Fitting a helical minibinder to an AbrB/MazE/SpoVT family protein

The chemical problem at this site was to cover a greasy patch bordered by positive charge. The target, an AbrB/MazE/SpoVT family DNA-binding domain-containing protein from Paenibacillaceae, offered leucine, valine and phenylalanine side chains where a helix met its strands, with lysines and arginines close by. Every structure here was computed, and every verdict on binding is a prediction from a modelled interface, never a measurement.

The target sequence: MAVTAKSGKYFYAWSRILADGSFYLPDQALQEYGIHPDSQIILMTGRNTVRGFSVVCKEMIANSPLAAVFASIPQLRQLAVPEGETITFKERTFCWVHLNCNRYFTLPPGTWEQFGLKPGDRLLSLRATHLAFNNLLEGPFIEQAKQIPDLTAYG

The starting binder, 74 residues long: GLEAHIARARRAIRRIPKLPLERQDLPVNDTLVNFKFIFDVLSDKVSEATREAGREAIRELRRLLREVRRRLAQ

Computed backbone of the complex, before any changes:
């Protein structure tokens, strides 16, 4: 089950990258961010090499000061590059991907590697900002989440 | 433009400390994370003075976040 940590962070679940490169996004995260299955989503990493990625919520961005900023990066428009291929802009890595009706998306191994990840890695899905949630392999929240025995695990 | 986003960040820096302490962490972190993204995208298209103002806003937000977290840990 999802758990609020003492730091105020909300942990949705563990999710493991499957051998075929598929990854499940927790339903509670999708509901809270207004992300519908069978849609396109944007994945993003931070400026430095981070072992993980963010899922960006388009609808909340559209109602925020970030809307015009995202629109100013033409490489991020859907269909500007093939699904699962990456764009690097200002040392941030972006890609778009189709989230299927079962809440999985799939990436090739090379794309996972650009996020610092590989099949078999178990990531922590957690709330990051009101616009995006994170999926992390490493960091201080990982150690907190390991201490929660009933946190749901997928994959 | 970036100037408007700097002004918005500075308003947040002034307003967030007026909230009860337990309500300060989320908005200062949101402001910092979002402004850094905006700055990364827009900063090469503005004057050096505007870039420095943006860097200063980031430094102020980082200081504020550290102070909030220090006080919450007490």
């Amino acid at each position: 089950m999802a758990v609020t940590a003492k730091s105020g962070k909300y942990f949705y679940a563990w999710s493991r990258i499957l051998a075929d490169g598929s990854f499940y996004l927790p339903d509670q995260a999708l509901q809270e961010y207004g992300i519908h299955p069978d849609s396109q989503i944007i994945l993003m990493t931070g400026r430095n090499t981070v072992r993980g990625f963010s899922v960006v919520c388009k609808e909340m961005i559209a109602n925020s000061p970030l809307a015009a900023v995202f629109a100013s990066i033409p490489q991020l428009r859907q269909l500007a590059v093939p699904e699962g291929e990456t764009i690097t802009f200002k040392e941030r890595t972006f890609c778009w991907v189709h989230l299927n009706c079962n809440r999985y998306f799939t990436l090739p191994p090379g794309t996972w590697e650009q996020f610092g990840l590989k099949p078999g890695d178990r990531l922590l899905s957690l709330r990051a900002t009101h616009l995006a949630f994170n999926n992390l392999l490493e960091g201080p929240f990982i150690e907190q989440a390991k201490q929660i025995p009933d946190l749901t695990a997928y994959g | 433009g970036l100037e408007a986003h700097i002004a918005r960040a500075r308003r947040a820096i002034r307003r967030i400390p007026k909230l009860p302490l337990e309500r300060q962490d989320l908005p200062v972190n949101d402001t910092l994370v979002n402004f850094k993204f905006i700055f990364d995208v827009l900063s090469d298209k503005v004057s050096e003075a505007t870039r420095e103002a943006g860097r200063e806003a980031i430094r102020e937000l980082r200081r504020l976040l550290r102070e909030v977290r220090r006080r919450l840990a007490q």

The binder lay against the site mainly through its second helix. Each design was made from, and compared with, the best so far, which I call the parent.

The first design changed aspartate 40 to lysine, where the aspartate had formed a salt bridge with target Arg92. The way I saw it, this was a large predicted loss. No reliable bound arrangement emerged, plausibly because attraction to the arginine had become repulsion.

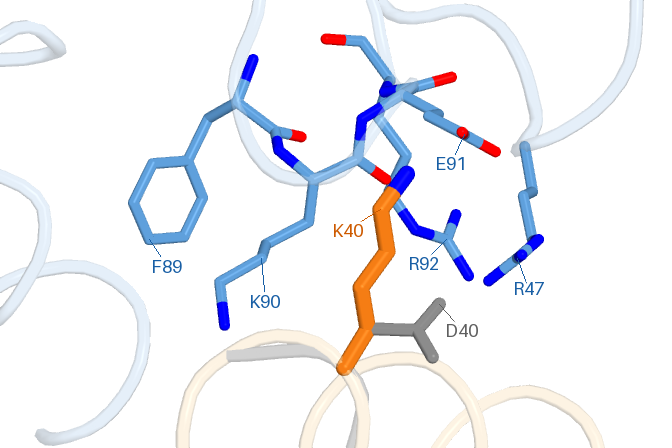
Aspartate 40 to lysine, overlaid on the parent's pose near target Arg47, Lys90 and Arg92, with the old side chain gray, the new orange and target residues blue. These views use one predicted model apiece and draw its polar contacts as dashes; a bond that most other predictions lack is treated as absent in the text.

Next came arginine 8 to leucine, phenylalanine 37 to isoleucine and aspartate 44 to glutamate. On the target, Arg8 had grazed Pro65, Phe37 had rested against Val69, Phe70, Arg92 and Phe94, and Asp44 had paired with Lys90. With these edits, binding was predicted to be far poorer. The complex was uncertain; a branched isoleucine may have fitted badly, but blame could not be assigned.

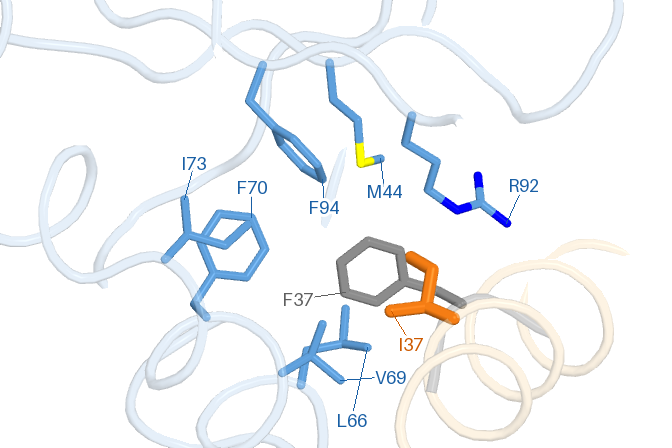
Phenylalanine 37 to isoleucine among target Val69, Phe70, Arg92 and Phe94.

Aspartate 40 to glycine removed the side chain that reached target Arg92. This was expected to leave the binder holding on much less tightly. Its placement was unresolved. Glycine offers no charge and also destabilizes helices, and either could have mattered.

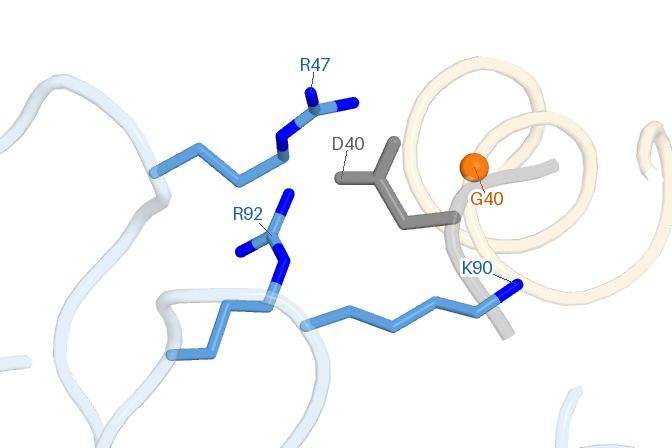
Aspartate 40 to glycine beside target Arg47, Lys90 and Arg92.

Arginine 8 to asparagine altered the first helix, where it brushed target Pro65. Predicted binding went down. There was no dependable pose, and so faint a contact did not explain the drop.

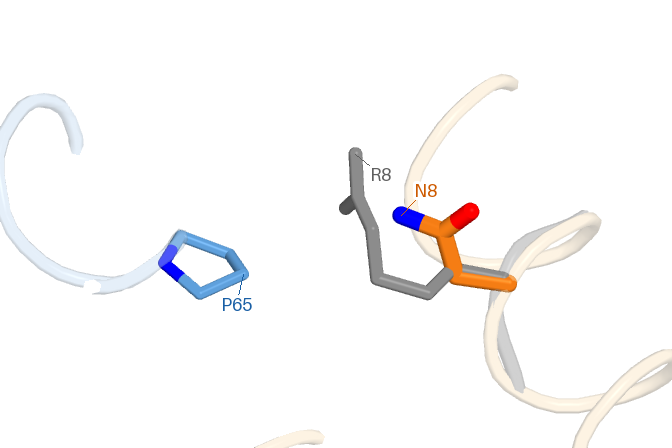
Arginine 8 to asparagine, overlaid on the parent's pose near target Pro65.

Another design combined aspartate 30 to alanine, valine 33 to arginine and phenylalanine 37 to arginine. Asp30 had hydrogen-bonded to target His130, both it and Val33 had touched target Thr129, and Phe37 had covered the greasy patch. In predicted binding, this was a long step backward. The model could not settle the complex, perhaps because the edits added positive charge to an already basic neighbourhood.

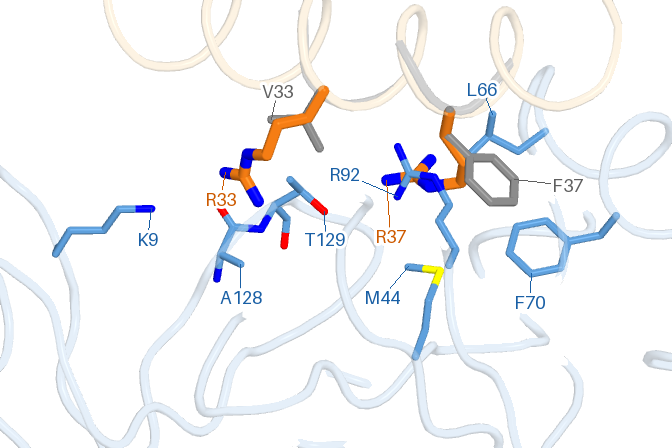
Valine 33 and phenylalanine 37 to arginine, overlaid on the parent's pose near target Phe70, Arg92 and Thr129.

Asparagine 29 to aspartate came with valine 33 to asparagine. Asn29 had skimmed target Lys9 and Ala128, while Val33 leaned on target Thr129. I read the pair as a heavy predicted loss. No trustworthy contacts emerged; both new residues are poor helix formers, which may have contributed.

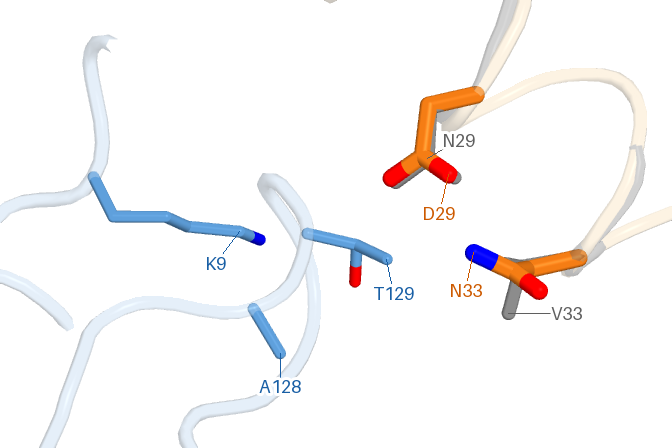
Asparagine 29 to aspartate and valine 33 to asparagine, overlaid on the parent's pose near target Lys9, Ala128 and Thr129.

Asparagine 34 to phenylalanine, against target Leu66, was paired with aspartate 40 to glycine, opposite target Arg92. Binding was expected to be much poorer, and the pose was doubtful. The glycine alone had done comparable damage, so this said little about the phenylalanine.

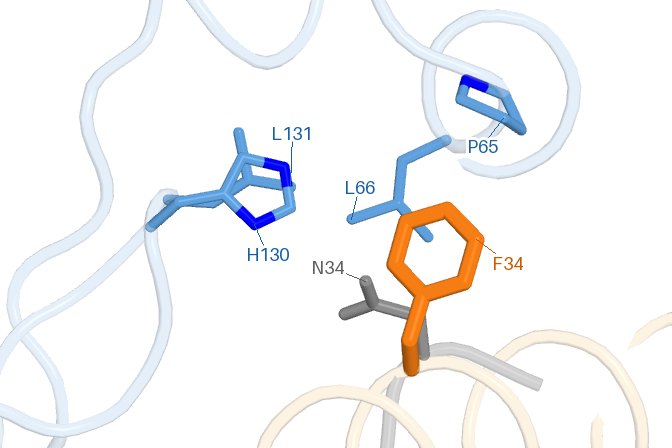
Asparagine 34 to phenylalanine near target Pro65, Leu66, His130 and Leu131.

Arginine 8 to phenylalanine and aspartate 40 to glutamate changed the residues facing target Pro65 and Arg92, respectively. The binder was predicted to bind less tightly. It lacked a convincing pose, though the loss was milder than with lysine or glycine at 40, possibly because glutamate kept the charge.

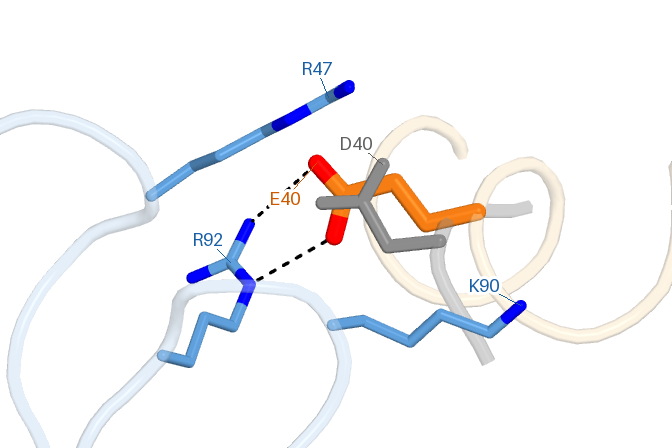
Aspartate 40 to glutamate beside target Arg47, Lys90 and Arg92.

Arginine 8 to leucine, at the fringe by target Pro65, was then tried alone. Modelled binding fell, with no clear placement and no explanation in the contacts. The earlier design containing this edit had fallen further, suggesting an added cost from its isoleucine, its glutamate or both.

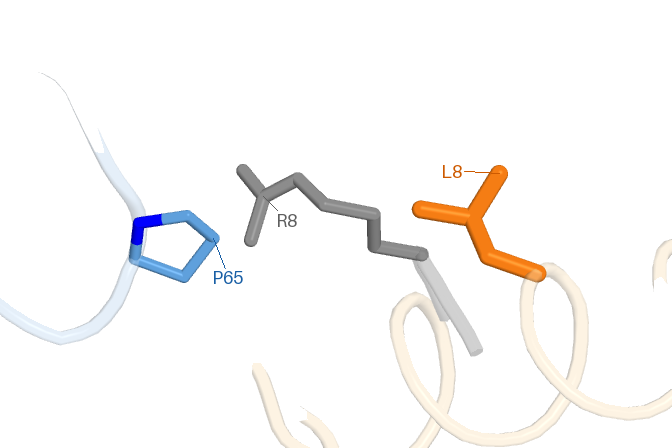
Arginine 8 to leucine near target Pro65.

Arginine 8 to lysine, aspartate 40 to glutamine and valine 41 to alanine followed. The old residues had met target Pro65, Arg92, and Val69 with Phe89, respectively. This was a major predicted setback from the parent. The interface was indeterminate, and I suspected the lost charge and reduced hydrophobic cover.

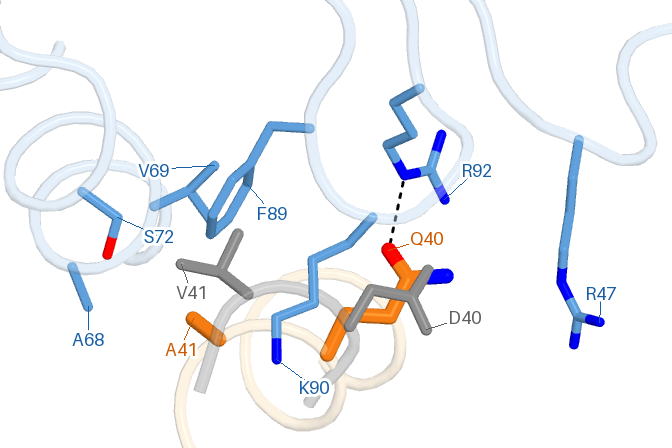
Valine 41 to alanine and aspartate 40 to glutamine near target Val69, Phe89 and Arg92.

Arginine 8 to histidine accompanied isoleucine 38 to valine. Arg8 had lain by target Pro65, and Ile38 against target Leu66 and Val69. To my eye, the prediction was a plain loss, without a secure pose. Other replacements at 8 had cost about as much alone, so the valine was not necessarily responsible.

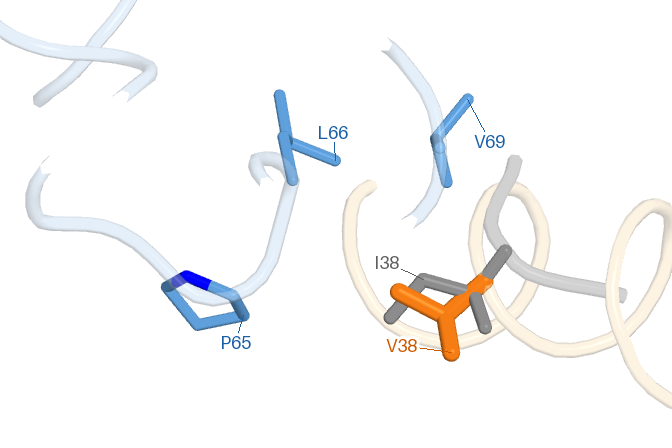
Isoleucine 38 to valine near target Pro65, Leu66 and Val69.

Lysine 36 to glutamate was combined with phenylalanine 37 to leucine. Lys36 had sat near the like charge of target Arg92, and Phe37 on the greasy patch. Binding was expected to be comparable, so the parent stayed. Glu36 only grazed Arg92, while Leu37 reached target Leu66 and kept Val69 and Arg92 but lost Phe70 and Phe94. Binder Asp25 gained a salt bridge to target Lys9, and Ile38 met target Pro65. Gains and losses may have cancelled.

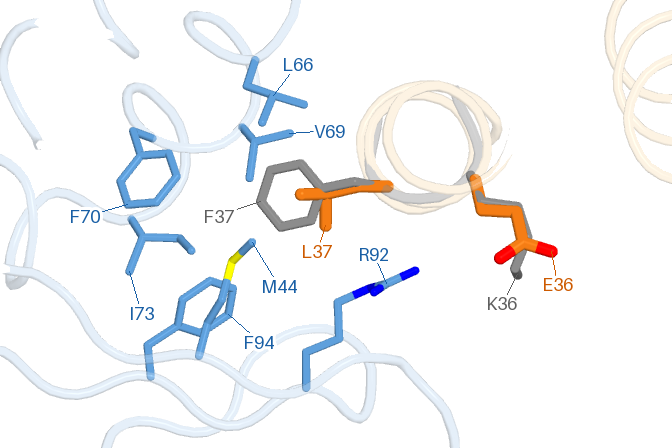
Phenylalanine 37 to leucine and lysine 36 to glutamate near target Leu66, Val69 and Arg92.

Asparagine 29 to methionine, aspartate 30 to alanine and aspartate 40 to asparagine came together. These positions had faced target Lys9 and Ala128, Thr129 and His130, and Arg92, respectively. The result was predicted to bind far more weakly. No firm pose was found, plausibly because both acidic anchors were gone.

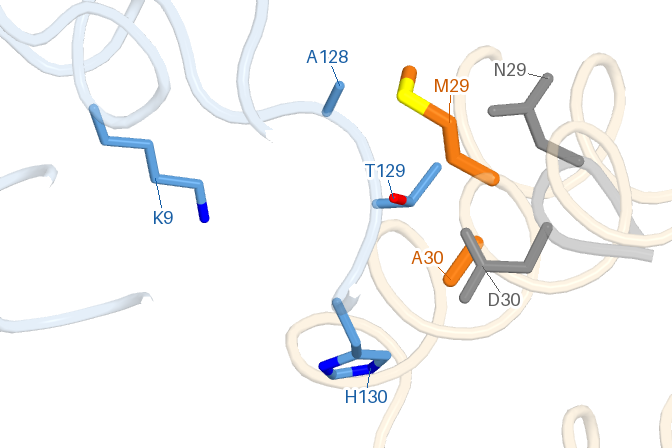
Aspartate 30 to alanine and asparagine 29 to methionine near target Lys9, Ala128, Thr129 and His130.

Phenylalanine 37 to tyrosine, on the greasy patch, joined aspartate 40 to isoleucine, at the salt bridge with target Arg92. Predicted binding dropped sharply, leaving the arrangement unclear. Losing the acid could have sufficed, so tyrosine's own effect remained unknown.

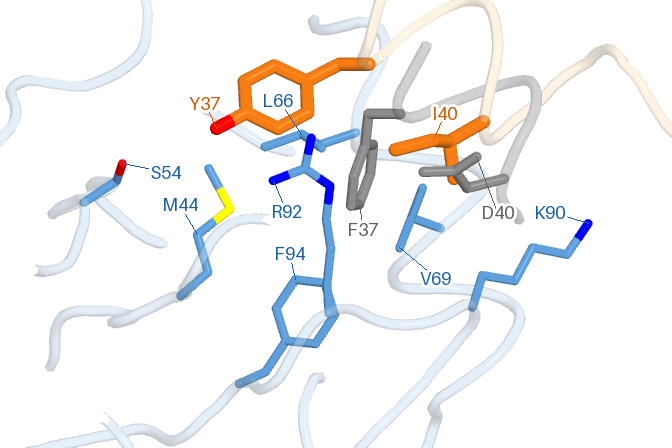
Phenylalanine 37 to tyrosine and aspartate 40 to isoleucine near target Leu66, Val69, Arg92 and Phe94.

Leucine 26 to asparagine was paired with phenylalanine 37 to methionine. Leu26 had made no lasting contact, whereas Phe37 had touched target Val69, Phe70, Arg92 and Phe94. In predicted binding, this was a large improvement, and it became the parent. Asn26 lay against target Arg127, and Met37 against target Met44, Leu66, Val69 and Arg92. Binder Asp30 gained a salt bridge to Arg127, and Ile38 reached target Pro65. Flexible methionine may have seated the helix better while asparagine suited the polar edge, but neither edit was tested alone.

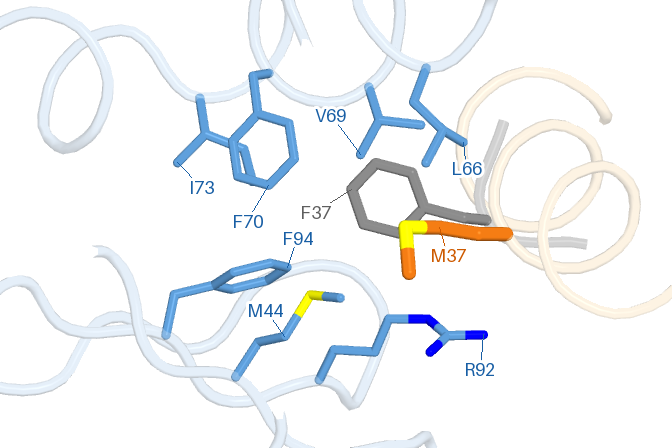
Phenylalanine 37 to methionine among target Met44, Leu66, Val69 and Arg92.

With Asn26 and Met37 retained, the next edit was leucine 42 to phenylalanine, where the leucine had scarcely reached target Ala68. I saw a clear predicted gain, and the edit was kept. The ring rested on target Ala68 and Val69, presumably burying nonpolar surface that leucine had left uncovered.

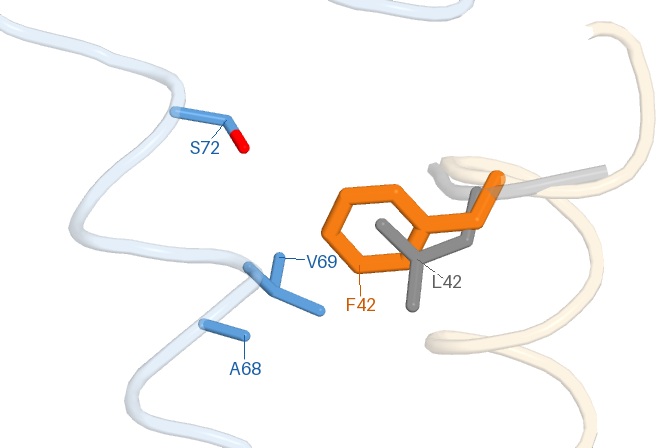
Leucine 42 to phenylalanine beside target Ala68, Val69 and Ser72.

That parent received isoleucine 16 to valine, valine 33 to alanine and asparagine 34 to histidine. Ile16 had no persistent target contact, Val33 had touched target Thr129, and Asn34 target Leu66. Binding was predicted to be better, and all three were kept. Val16 stayed off the interface and Ala33 only brushed Thr129, but His34 lay against target Leu66, Thr129 and Leu131 and hydrogen-bonded to Thr129. Binder Asp30 gained contact with target His130, and Lys36 no longer sat near target Arg47. Histidine's polar ring seemed suited to this mixed surface, perhaps with room made by alanine, though the credit could not be divided.

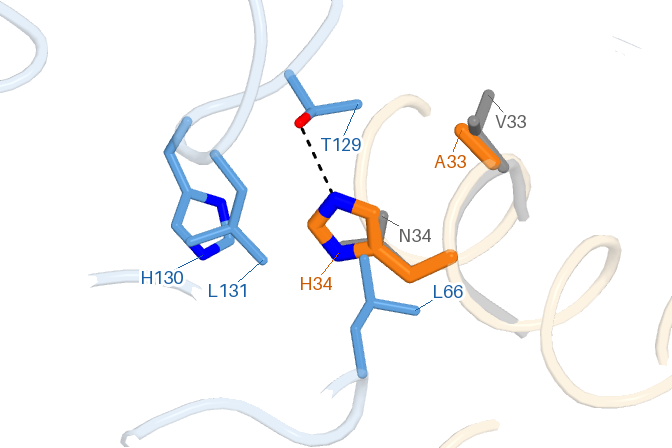
Asparagine 34 to histidine and valine 33 to alanine near target Leu66, Thr129, His130 and Leu131.

This design was the best overall, with a confidently modelled interface and far better predicted binding than the start. It carried Val16, Asn26, Ala33, His34, Met37 and Phe42.

The final sequence: GLEAHIARARRAIRRVPKLPLERQDNPVNDTLAHFKMIFDVFSDKVSEATREAGREAIRELRRLLREVRRRLAQ

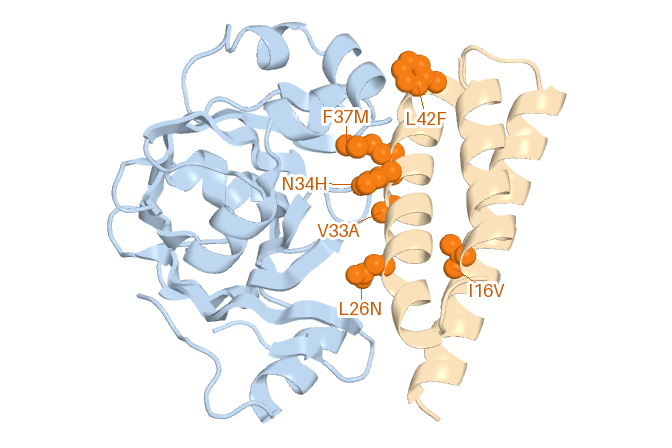
The final complex, with the target pale blue, the binder pale orange and the changed side chains as orange spheres.

The predictions favored a hydrophobic strip on the second helix with polar anchors at either end. In the final model, binder Met37 lay among target Met44, Leu66, Val69, Phe70, Arg92 and Phe94, while Ile38, Val41 and the larger Phe42 extended the cover over target Pro65, Ala68 and Phe89. At one end, the target's positive charges called for acids: binder Asp40 against Arg47 and Arg92, and Asp44 against Lys90. At the other, the favored residues were hydrogen bonders: binder Asn26 and Asp30 at target Arg127, Asp30 also at His130, Asn29 at the Ala128 backbone, and His34 at Thr129.

The predictions argued most strongly against removing or reversing the charge at binder position 40. They also disfavored replacing Arg8, for reasons the contacts did not reveal. Designs with alanine at 30 or 41, or with arginine, isoleucine or tyrosine at 37, fared badly too, but always alongside other edits, so those warnings were less certain.